User: The target is 3-hydroxyacyl-ACP dehydratase from Actinomycetes.

Target sequence: MIDHAGIRNIIPHRHPVLLVDAVLELSPFDRIVTVKAISGSEPCYARMAEGLGSSAFAYPKPLLIESFAQSGAVLWLESIKSRGESLNGTLIFAAARNVEFHRPVYPGDTVRHTLKIDQLVGNNAFLSGRSFVGDEPVMTVAEAIAVVRPNEGIARRA

Starting minibinder: SEAMHIAILMLLDKLFNKVVDPGTKFDIIITIGPGGKVSVELIVKDDDGTPIVRVFVDLNGVLDDSDGRTVDEKLDDLVEEAVANAEYRQ

In silico complex, binder last:
């Protein structure tokens, strides 16, 4: 279990685009389970018109993908750290393949992301996973590709 | 950059609303080239995994505010052009 304060020590993302609340499970080089609670107070809802129907409050799909990608970043960076290494570069989400959205996510839901590392090749990590609300899948990503961009001498910061 | 990261997310939101139907599969490919040039490709697929729509967006210049247009306005124009030029397979 890694709490939100711990996550801020692992990845550089910050409000309003730090989209992982806690790590429930982490097995280095293997798998991660994370959660992101969806609040009606999220920045994405800041300027909603009056009188909108419920479907207008679906959580934006790109943010769901971003939350998933940040969960993958936590897994990879903690895996590297467990080997006694440190980040010497910027982690970039380069591709997602065979992404499928199964149902919308709304304020009041908690999204659970389950990801695994399928392969590491040079500077590339290949991951897959699914996201859930309760027992219901909301998104599947068959392959996500993450790359570490060249080290510019910037140390990882909390 | 953080501004470019936000621009990519805004772009994806506009694209998903225009070309991705519920239950379809798609690919997102983000390319960062020399000089920090960014492009995004979205490939929508049928049930067999065959591409049916390809949309490509070049984000160079999207953060330039010298002409008074917002990132959101530039992205609207880029999305409209990209969807109009998209490759469709039936």
């Amino acid at each position: 279990m890694i709490d939100h304060a711990g996550i801020r020590n692992i990845i550089p993302h910050r409000h309003p685009v730090l989209l992982v609340d806690a790590v429930l499970e982490l097995s280095p080089f293997d798998r991660i389970v994370t959660v992101k609670a969806i609040s009606g107070s999220e920045p994405c809802y800041a300027r909603m018109a009056e009188g909108l129907g419920s479907s207008a409050f679906a959580y934006p799909k790109p943010l769901l993908i971003e939350s998933f990608a940040q969960s993958g970043a936590v897994l990879w960076l903690e895996s590297i750290k467990s080997r006694g290494e440190s980040l010497n570069g910027t982690l970039i989400f380069a591709a997602a393949r065979n992404v499928e959205f199964h149902r919308p996510v709304y304020p009041g839901d908690t999204v659970r992301h389950t990801l695994k590392i399928d392969q590491l090749v040079g500077n590339n990590a290949f991951l897959s996973g699914r996201s859930f609300v309760g027992d219901e899948p909301v998104m599947t990503v068959a392959e996500a590709i993450a790359v570490v961009r060249p080290n510019e001498g910037i140390a990882r910061r909390a | 950059s953080e501004a470019m990261h936000i621009a990519i997310l805004m772009l994806l939101d506009k694209l998903f609303n225009k070309v991705v139907d519920p239950g379809t599969k798609f690919d997102i490919i983000i390319t960062i080239g020399p000089g920090g040039k960014v492009s995004v490709e979205l490939i929508v697929k049928d049930d067999d995994g065959t591409p049916i729509v390809r949309v490509f967006v070049d984000l160079n210049g999207v953060l330039d505010d010298s002409d008074g247009r917002t990132v959101d306005e530039k992205l609207d124009d880029l999305v409209e052009e990209a969807v109009a030029n998209a490759e469709y397979r039936q």

Advisor: All structures and outcomes here come from computation, not from experiment.

User: What does L9F + K25E do to the binder in round 1?

Advisor: By the model, it becomes far less likely to bind, so the start remains the running best. In the binder's first helix, Phe9 trades leucine's contact with target Pro62 for Leu63 and Glu66. In its first strand, Glu25 puts a negative charge beside target Glu100, which probably repels it. Binder His5, Phe26 and Ile32 also lose contacts.

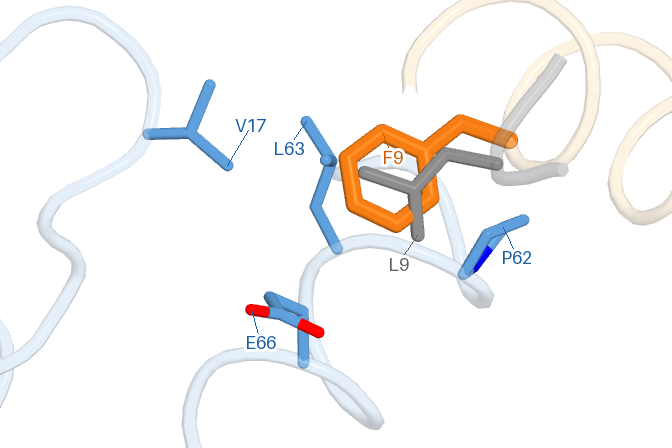
L9F near target Pro62, Leu63 and Glu66, with the old side chain gray, the new one orange and target residues blue. In every panel, a dashed line is a polar contact in that particular model; the text follows the consensus of the predictions, so the two can differ.

User: What about F26L + I29P + K45P?

Advisor: Predicted binding is far less likely, and no reliable placement emerges. Originally, binder Phe26 rests against target Ile65, Val99 and Phe101, while binder Lys45 hydrogen-bonds to target Asn98. Both prolines fall in strands, where their rigid rings and missing amide hydrogens may disrupt the sheet, though the smaller Leu26 could also contribute.

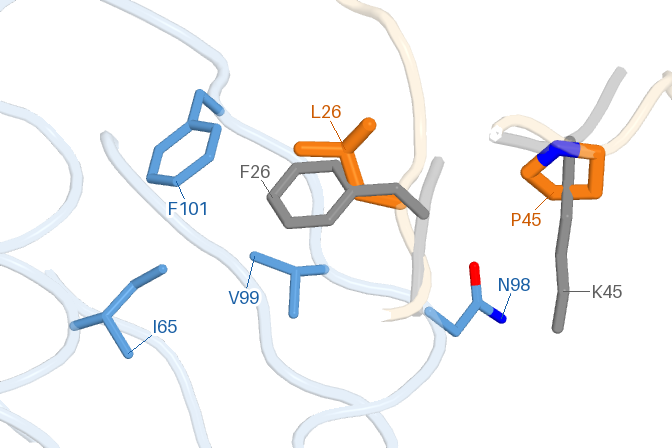
F26L + K45P with target Ile65, Asn98, Val99 and Phe101.

User: How does D13W + I29T + I30M fare?

Advisor: The model finds it about as likely to bind, and it is not kept. On the binder's helix, Trp13 retains target Pro62 and adds Pro60. On its strand, Thr29 only grazes the target, and Met30 preserves the backbone hydrogen bond to target Ala94. Binder Asp27 loses its salt bridge to target Arg97, so gains and losses may cancel.

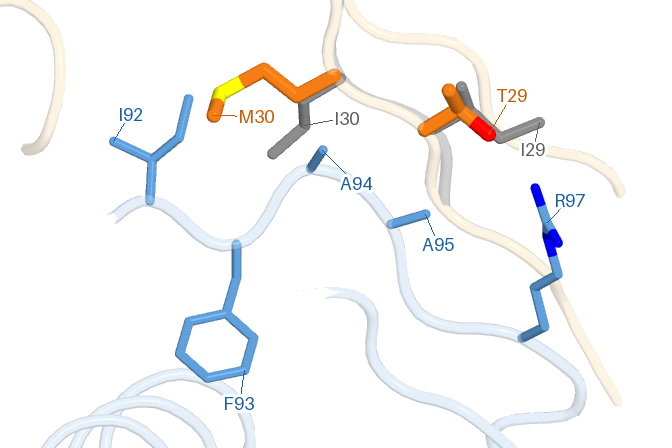
I29T + I30M with target Phe93, Ala94, Ala95 and Arg97.

User: And H5K + D27E in round 4?

Advisor: This pair is less likely to bind, by the model. Binder Lys5 replaces histidine's hydrogen bond to target Glu66 with a salt bridge and also bonds to target His13. Binder Glu27 keeps the salt bridge to target Arg97 but loses aspartate's hydrogen bond to the backbone of target Asn98. The shorter acid may fit better, although neither mutation is tested alone.

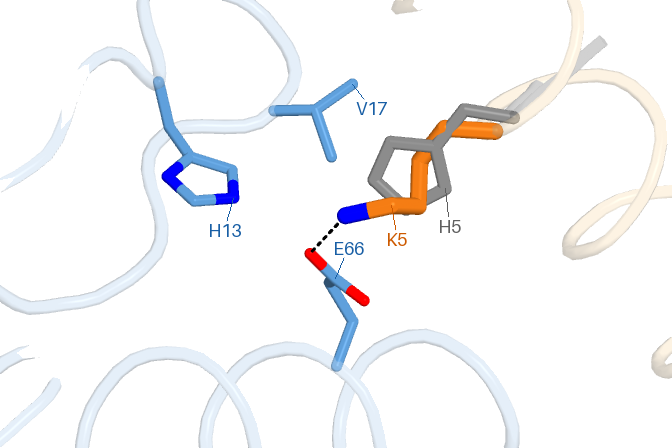
H5K with target His13, Val17 and Glu66.

User: What happens with F26Y + I30Y?

Advisor: The predicted chance of binding hardly moves, and the start stays the running best. Along the binder's first strand, Tyr26 keeps target Val99 and Phe101 but loses Ile65, while Tyr30 adds packing against target Phe93 and Ala94. Both retain their backbone hydrogen bonds. Elsewhere, binder Lys25 gains a salt bridge to target Glu100, and binder Ile32 leaves target Arg149.

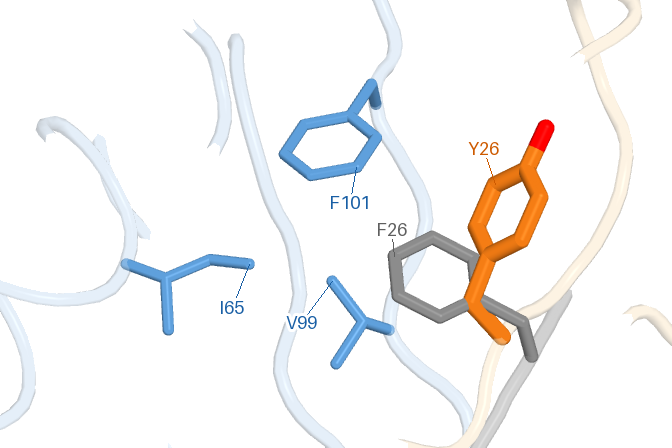
F26Y with target Ile65, Val99 and Phe101.

User: What comes of F16R + I28V + I29V?

Advisor: Binding becomes far less likely in the model, which cannot place the binder with confidence. Binder Phe16 originally reaches from the helix to target Lys61, Pro62, Ile65 and Phe101. Arginine plausibly suits this patch poorly, bringing positive charge to a greasy surface beside a lysine. The two valines in the strand may share the blame.

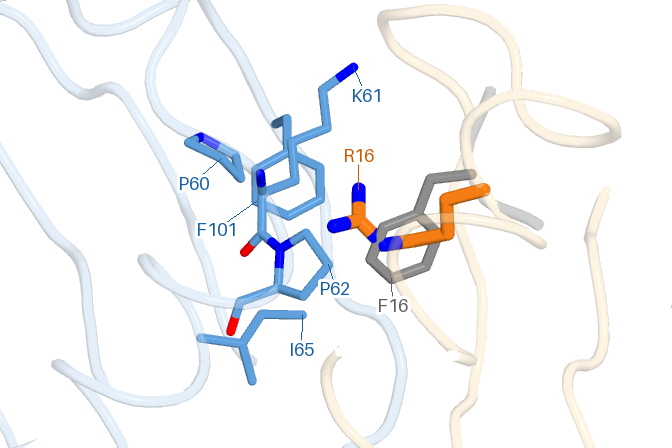
F16R with target Lys61, Pro62, Ile65 and Phe101.

User: Round 7 is D13P + F16H + I28L. What is the result?

Advisor: It is far less likely to bind, by the model. Binder His16 keeps target Lys61 and Phe101 but lets go of Pro62 and Ile65, perhaps because it is more polar. Binder Pro13 still touches target Pro62, yet proline could distort the helix. Binder Leu28 maintains the backbone bond to target Ala96.

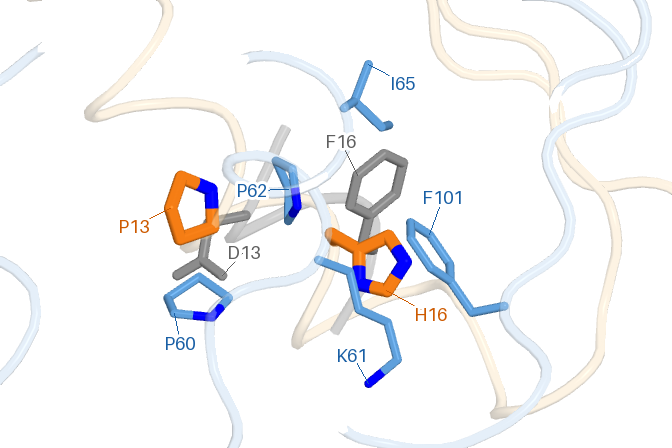
D13P + F16H with target Lys61, Pro62, Ile65 and Phe101.

User: How about E41Q + V71I?

Advisor: Modelled binding is essentially as likely as before, so neither is kept. These positions lie in the binder's second strand and second helix, and neither has a lasting target contact before or after mutation.

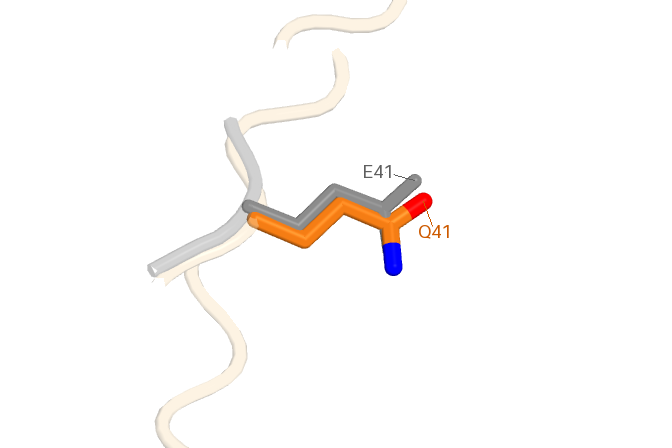
E41Q, with no target residue near enough to draw.

User: What does E2N + F16L do?

Advisor: The design is more likely to bind, by the model, and becomes the running best with both mutations. Binder position 2, in a loop, holds no steady contact either way. Binder Leu16 only brushes target Lys61, Pro62, Ile65 and Phe101, where phenylalanine packs closely. Unlike arginine or histidine, leucine keeps the site nonpolar, but the contacts do not explain the gain or show which mutation causes it.

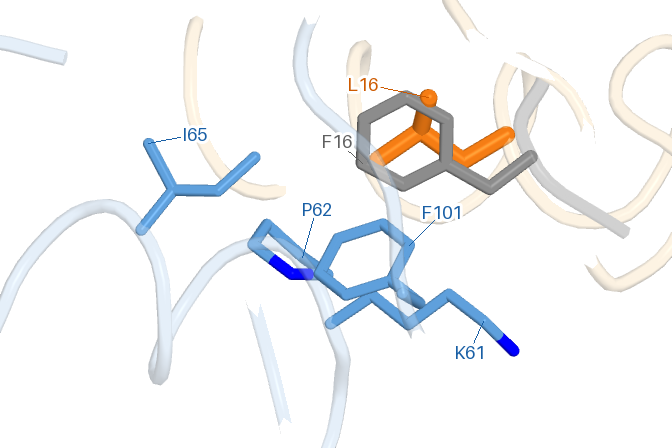
F16L with target Lys61, Pro62, Ile65 and Phe101.

User: What if K25D + I28L is added to that?

Advisor: The predicted likelihood of binding falls, and both are dropped. Binder Asp25 touches target Asn98 and Glu100, while binder Leu28 keeps the backbone bond to target Ala96. As with K25E, an acid replaces lysine beside a target glutamate, which suggests an unfavorable charge pairing, though leucine's different branching could matter too.

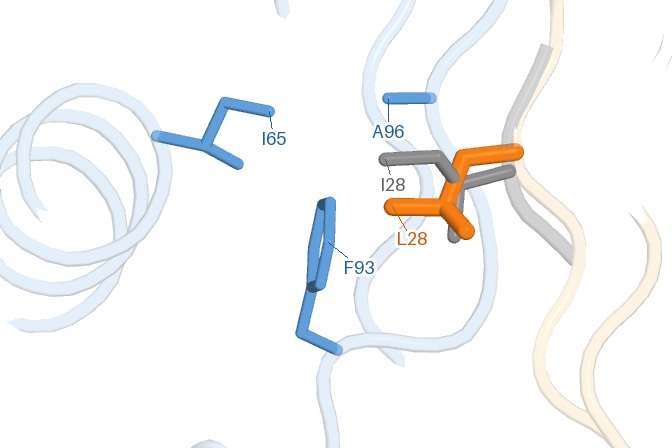
I28L with target Ile65, Phe93 and Ala96.

User: And N2Y + L9F + I28M in round 11?

Advisor: The model rates it less likely to bind than the running best. Binder Tyr2 reaches target Pro16, and binder Met28 preserves the backbone pairing. Binder Phe9 again shifts from target Pro62 to Leu63 and Glu66, and binder His5 again loses its bond to that glutamate. The ring may crowd this spot, outweighing new hydrogen bonds from binder Asn17 and Gly23.

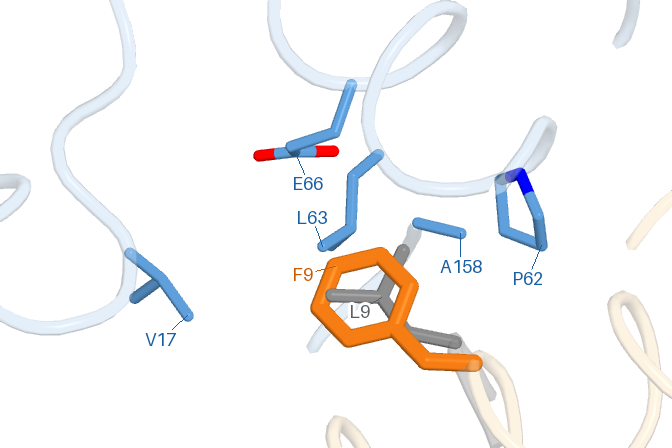
L9F with target Val17, Pro62, Leu63 and Glu66.

User: Where does S1F + L12F + I29V land?

Advisor: It comes out less likely to bind, by the model. At the binder's tip, Phe1 skims target His13 and Val17 in place of Arg156. Binder Phe12 sits on target Pro62 just as leucine does, and binder Val29 stays marginal. These contacts offer no clear reason for the decline.

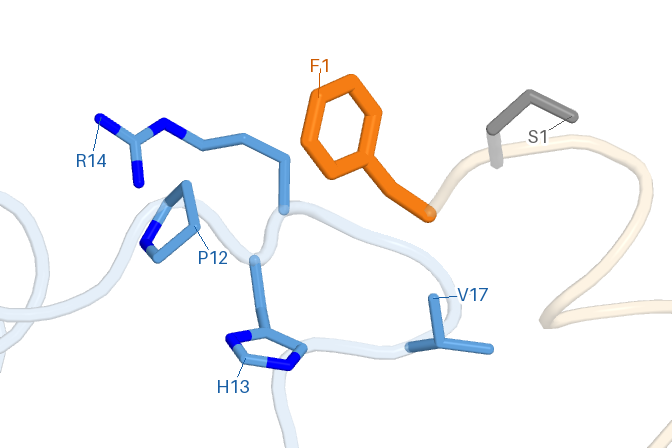
S1F near target His13, Arg14 and Val17, with the old binder laid onto the new pose.

User: What about S1T + L9F + I30E?

Advisor: Binding is predicted to be less likely. Binder Thr1 has no steady contact, and binder Glu30 keeps the backbone bond to target Ala94. Binder Phe9 leaves target Pro62 for Val17, Leu63 and Glu66. Every design carrying L9F fares worse, which hints that leucine fits better, although other mutations always accompany it.

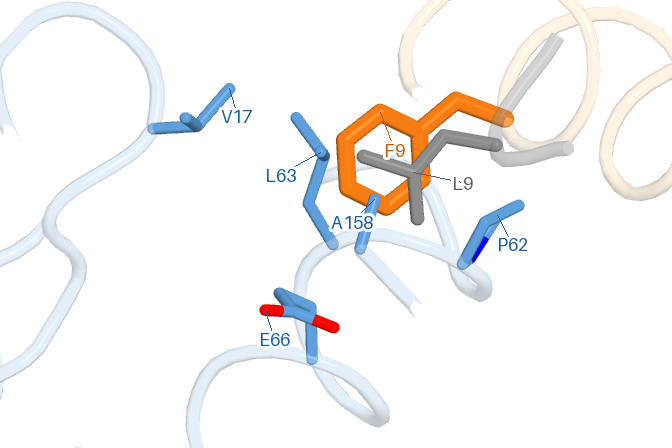
L9F with target Val17, Pro62, Leu63 and Glu66.

User: How does M4Y + F26Y do in round 14?

Advisor: It lowers the modelled chance of binding, leaving the running best unchanged. Binder position 4, in the helix, stays out of steady contact. Binder Tyr26 again loses target Ile65, and binder Lys25 slips off target Glu100. Tyrosine's hydroxyl may suit this nonpolar patch poorly, a cost that Tyr30 perhaps offsets in round 5.

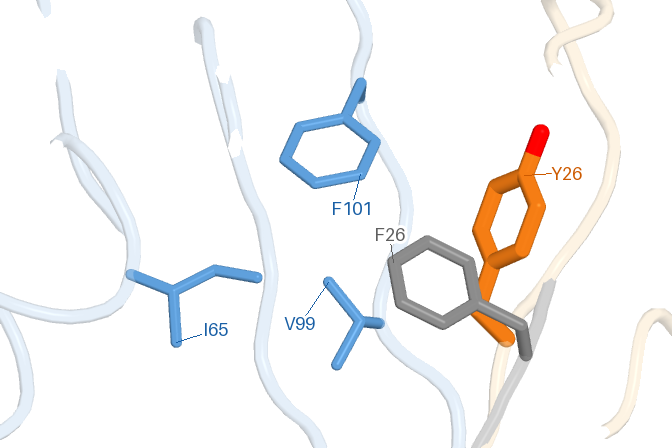
F26Y with target Ile65, Val99 and Phe101.

User: What follows from A3P + P22I + Y88F?

Advisor: By the model, this design is more likely to bind, and all three mutations enter the running best. Binder Pro22 has no steady contact, whereas Ile22 reaches from its loop to target Phe101, His102 and Arg103. Nearby, binder Val20 settles against target Phe101, binder Gly23 bonds to that residue's backbone, and binder Asn17 bonds to target Lys61. Binder positions 3 and 88 remain off the interface, so P22I is the likeliest cause, though it is not isolated.

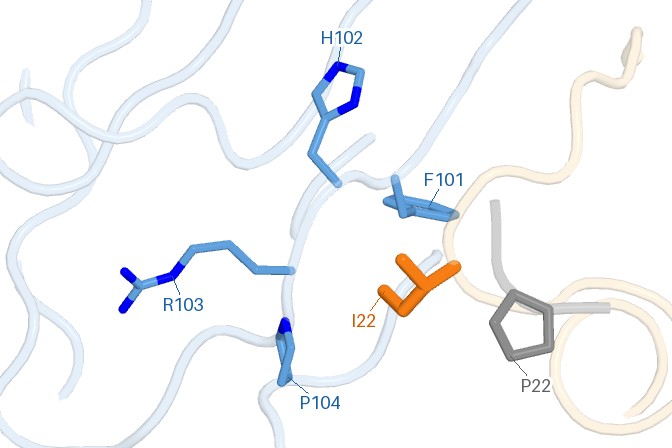
P22I with target Phe101, His102, Arg103 and Pro104.

User: And T24I + N60D?

Advisor: Binding is about equally likely in the model, so these loop mutations are not kept. Binder Ile24 grazes target Val99 and Glu100, losing threonine's faint touch on Phe101, and binder position 60 stays uninvolved. Binder Asp27 gains a salt bridge to target Arg97 without evident benefit.

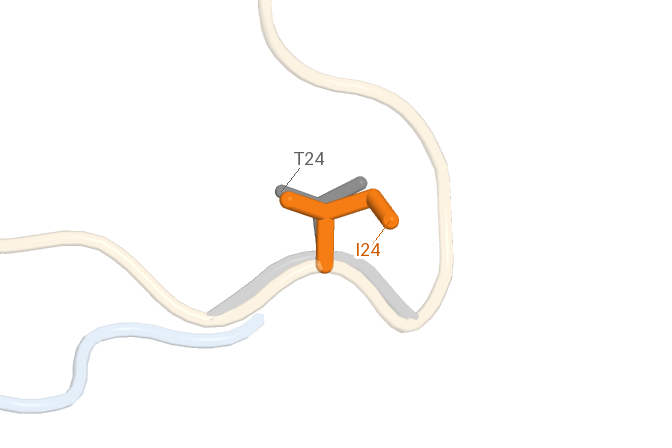
T24I, with no target residue near enough to draw.

User: What does K25F + K45R do?

Advisor: It makes predicted binding less likely, and both are discarded. Binder Phe25 still lies against target Glu100 but lacks lysine's complementary charge. On the binder's second strand, Arg45 only brushes target Asn98, where lysine makes a hydrogen bond. Either loss could account for the result.

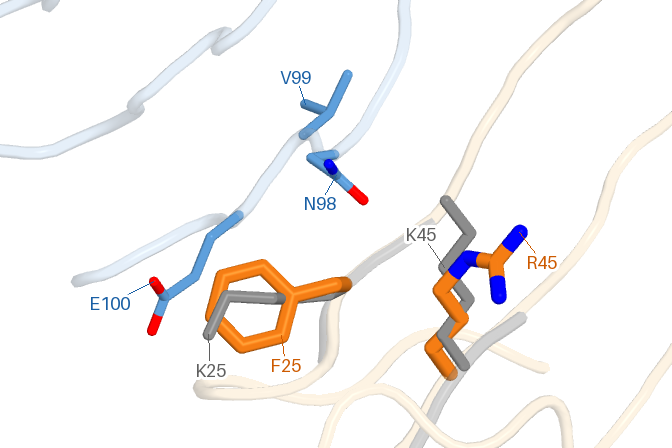
K25F + K45R with target Asn98, Val99 and Glu100.

User: Which design is best overall, and what does this target want?

Advisor: The best carries E2N + A3P + F16L + P22I + Y88F. By the model, it is more likely to bind than the start, and its interface is predicted with confidence.

Final minibinder: SNPMHIAILMLLDKLLNKVVDIGTKFDIIITIGPGGKVSVELIVKDDDGTPIVRVFVDLNGVLDDSDGRTVDEKLDDLVEEAVANAEFRQ

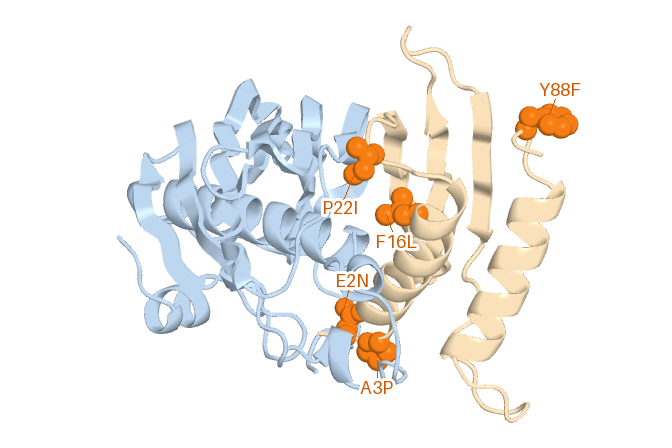
The final complex, with the target pale blue, the binder pale orange and side chains that differ from the start as orange spheres.

The predictions favor a binder strand whose positions 26, 28 and 30 pair backbone to backbone with the target between Ala94 and Val99. Around it, they favor Phe26 on the patch of target Ile65, Val99 and Phe101, a positive Lys25 beside target Glu100, and Asp27 and Lys45 hydrogen-bonding to target Asn98.

On the binder's helix, they favor Leu9 and Leu12 against target Pro62, His5 bonding to target Glu66, and a nonpolar residue such as leucine at 16. In the following loop, a hydrophobic Ile22 extends the interface to target His102 and Arg103.

Because the mutations come in groups, the cautions are inferences: the predictions disfavor an acid at binder position 25, phenylalanine at 9, arginine or histidine at 16, and proline in the strands or the middle of the contacting helix.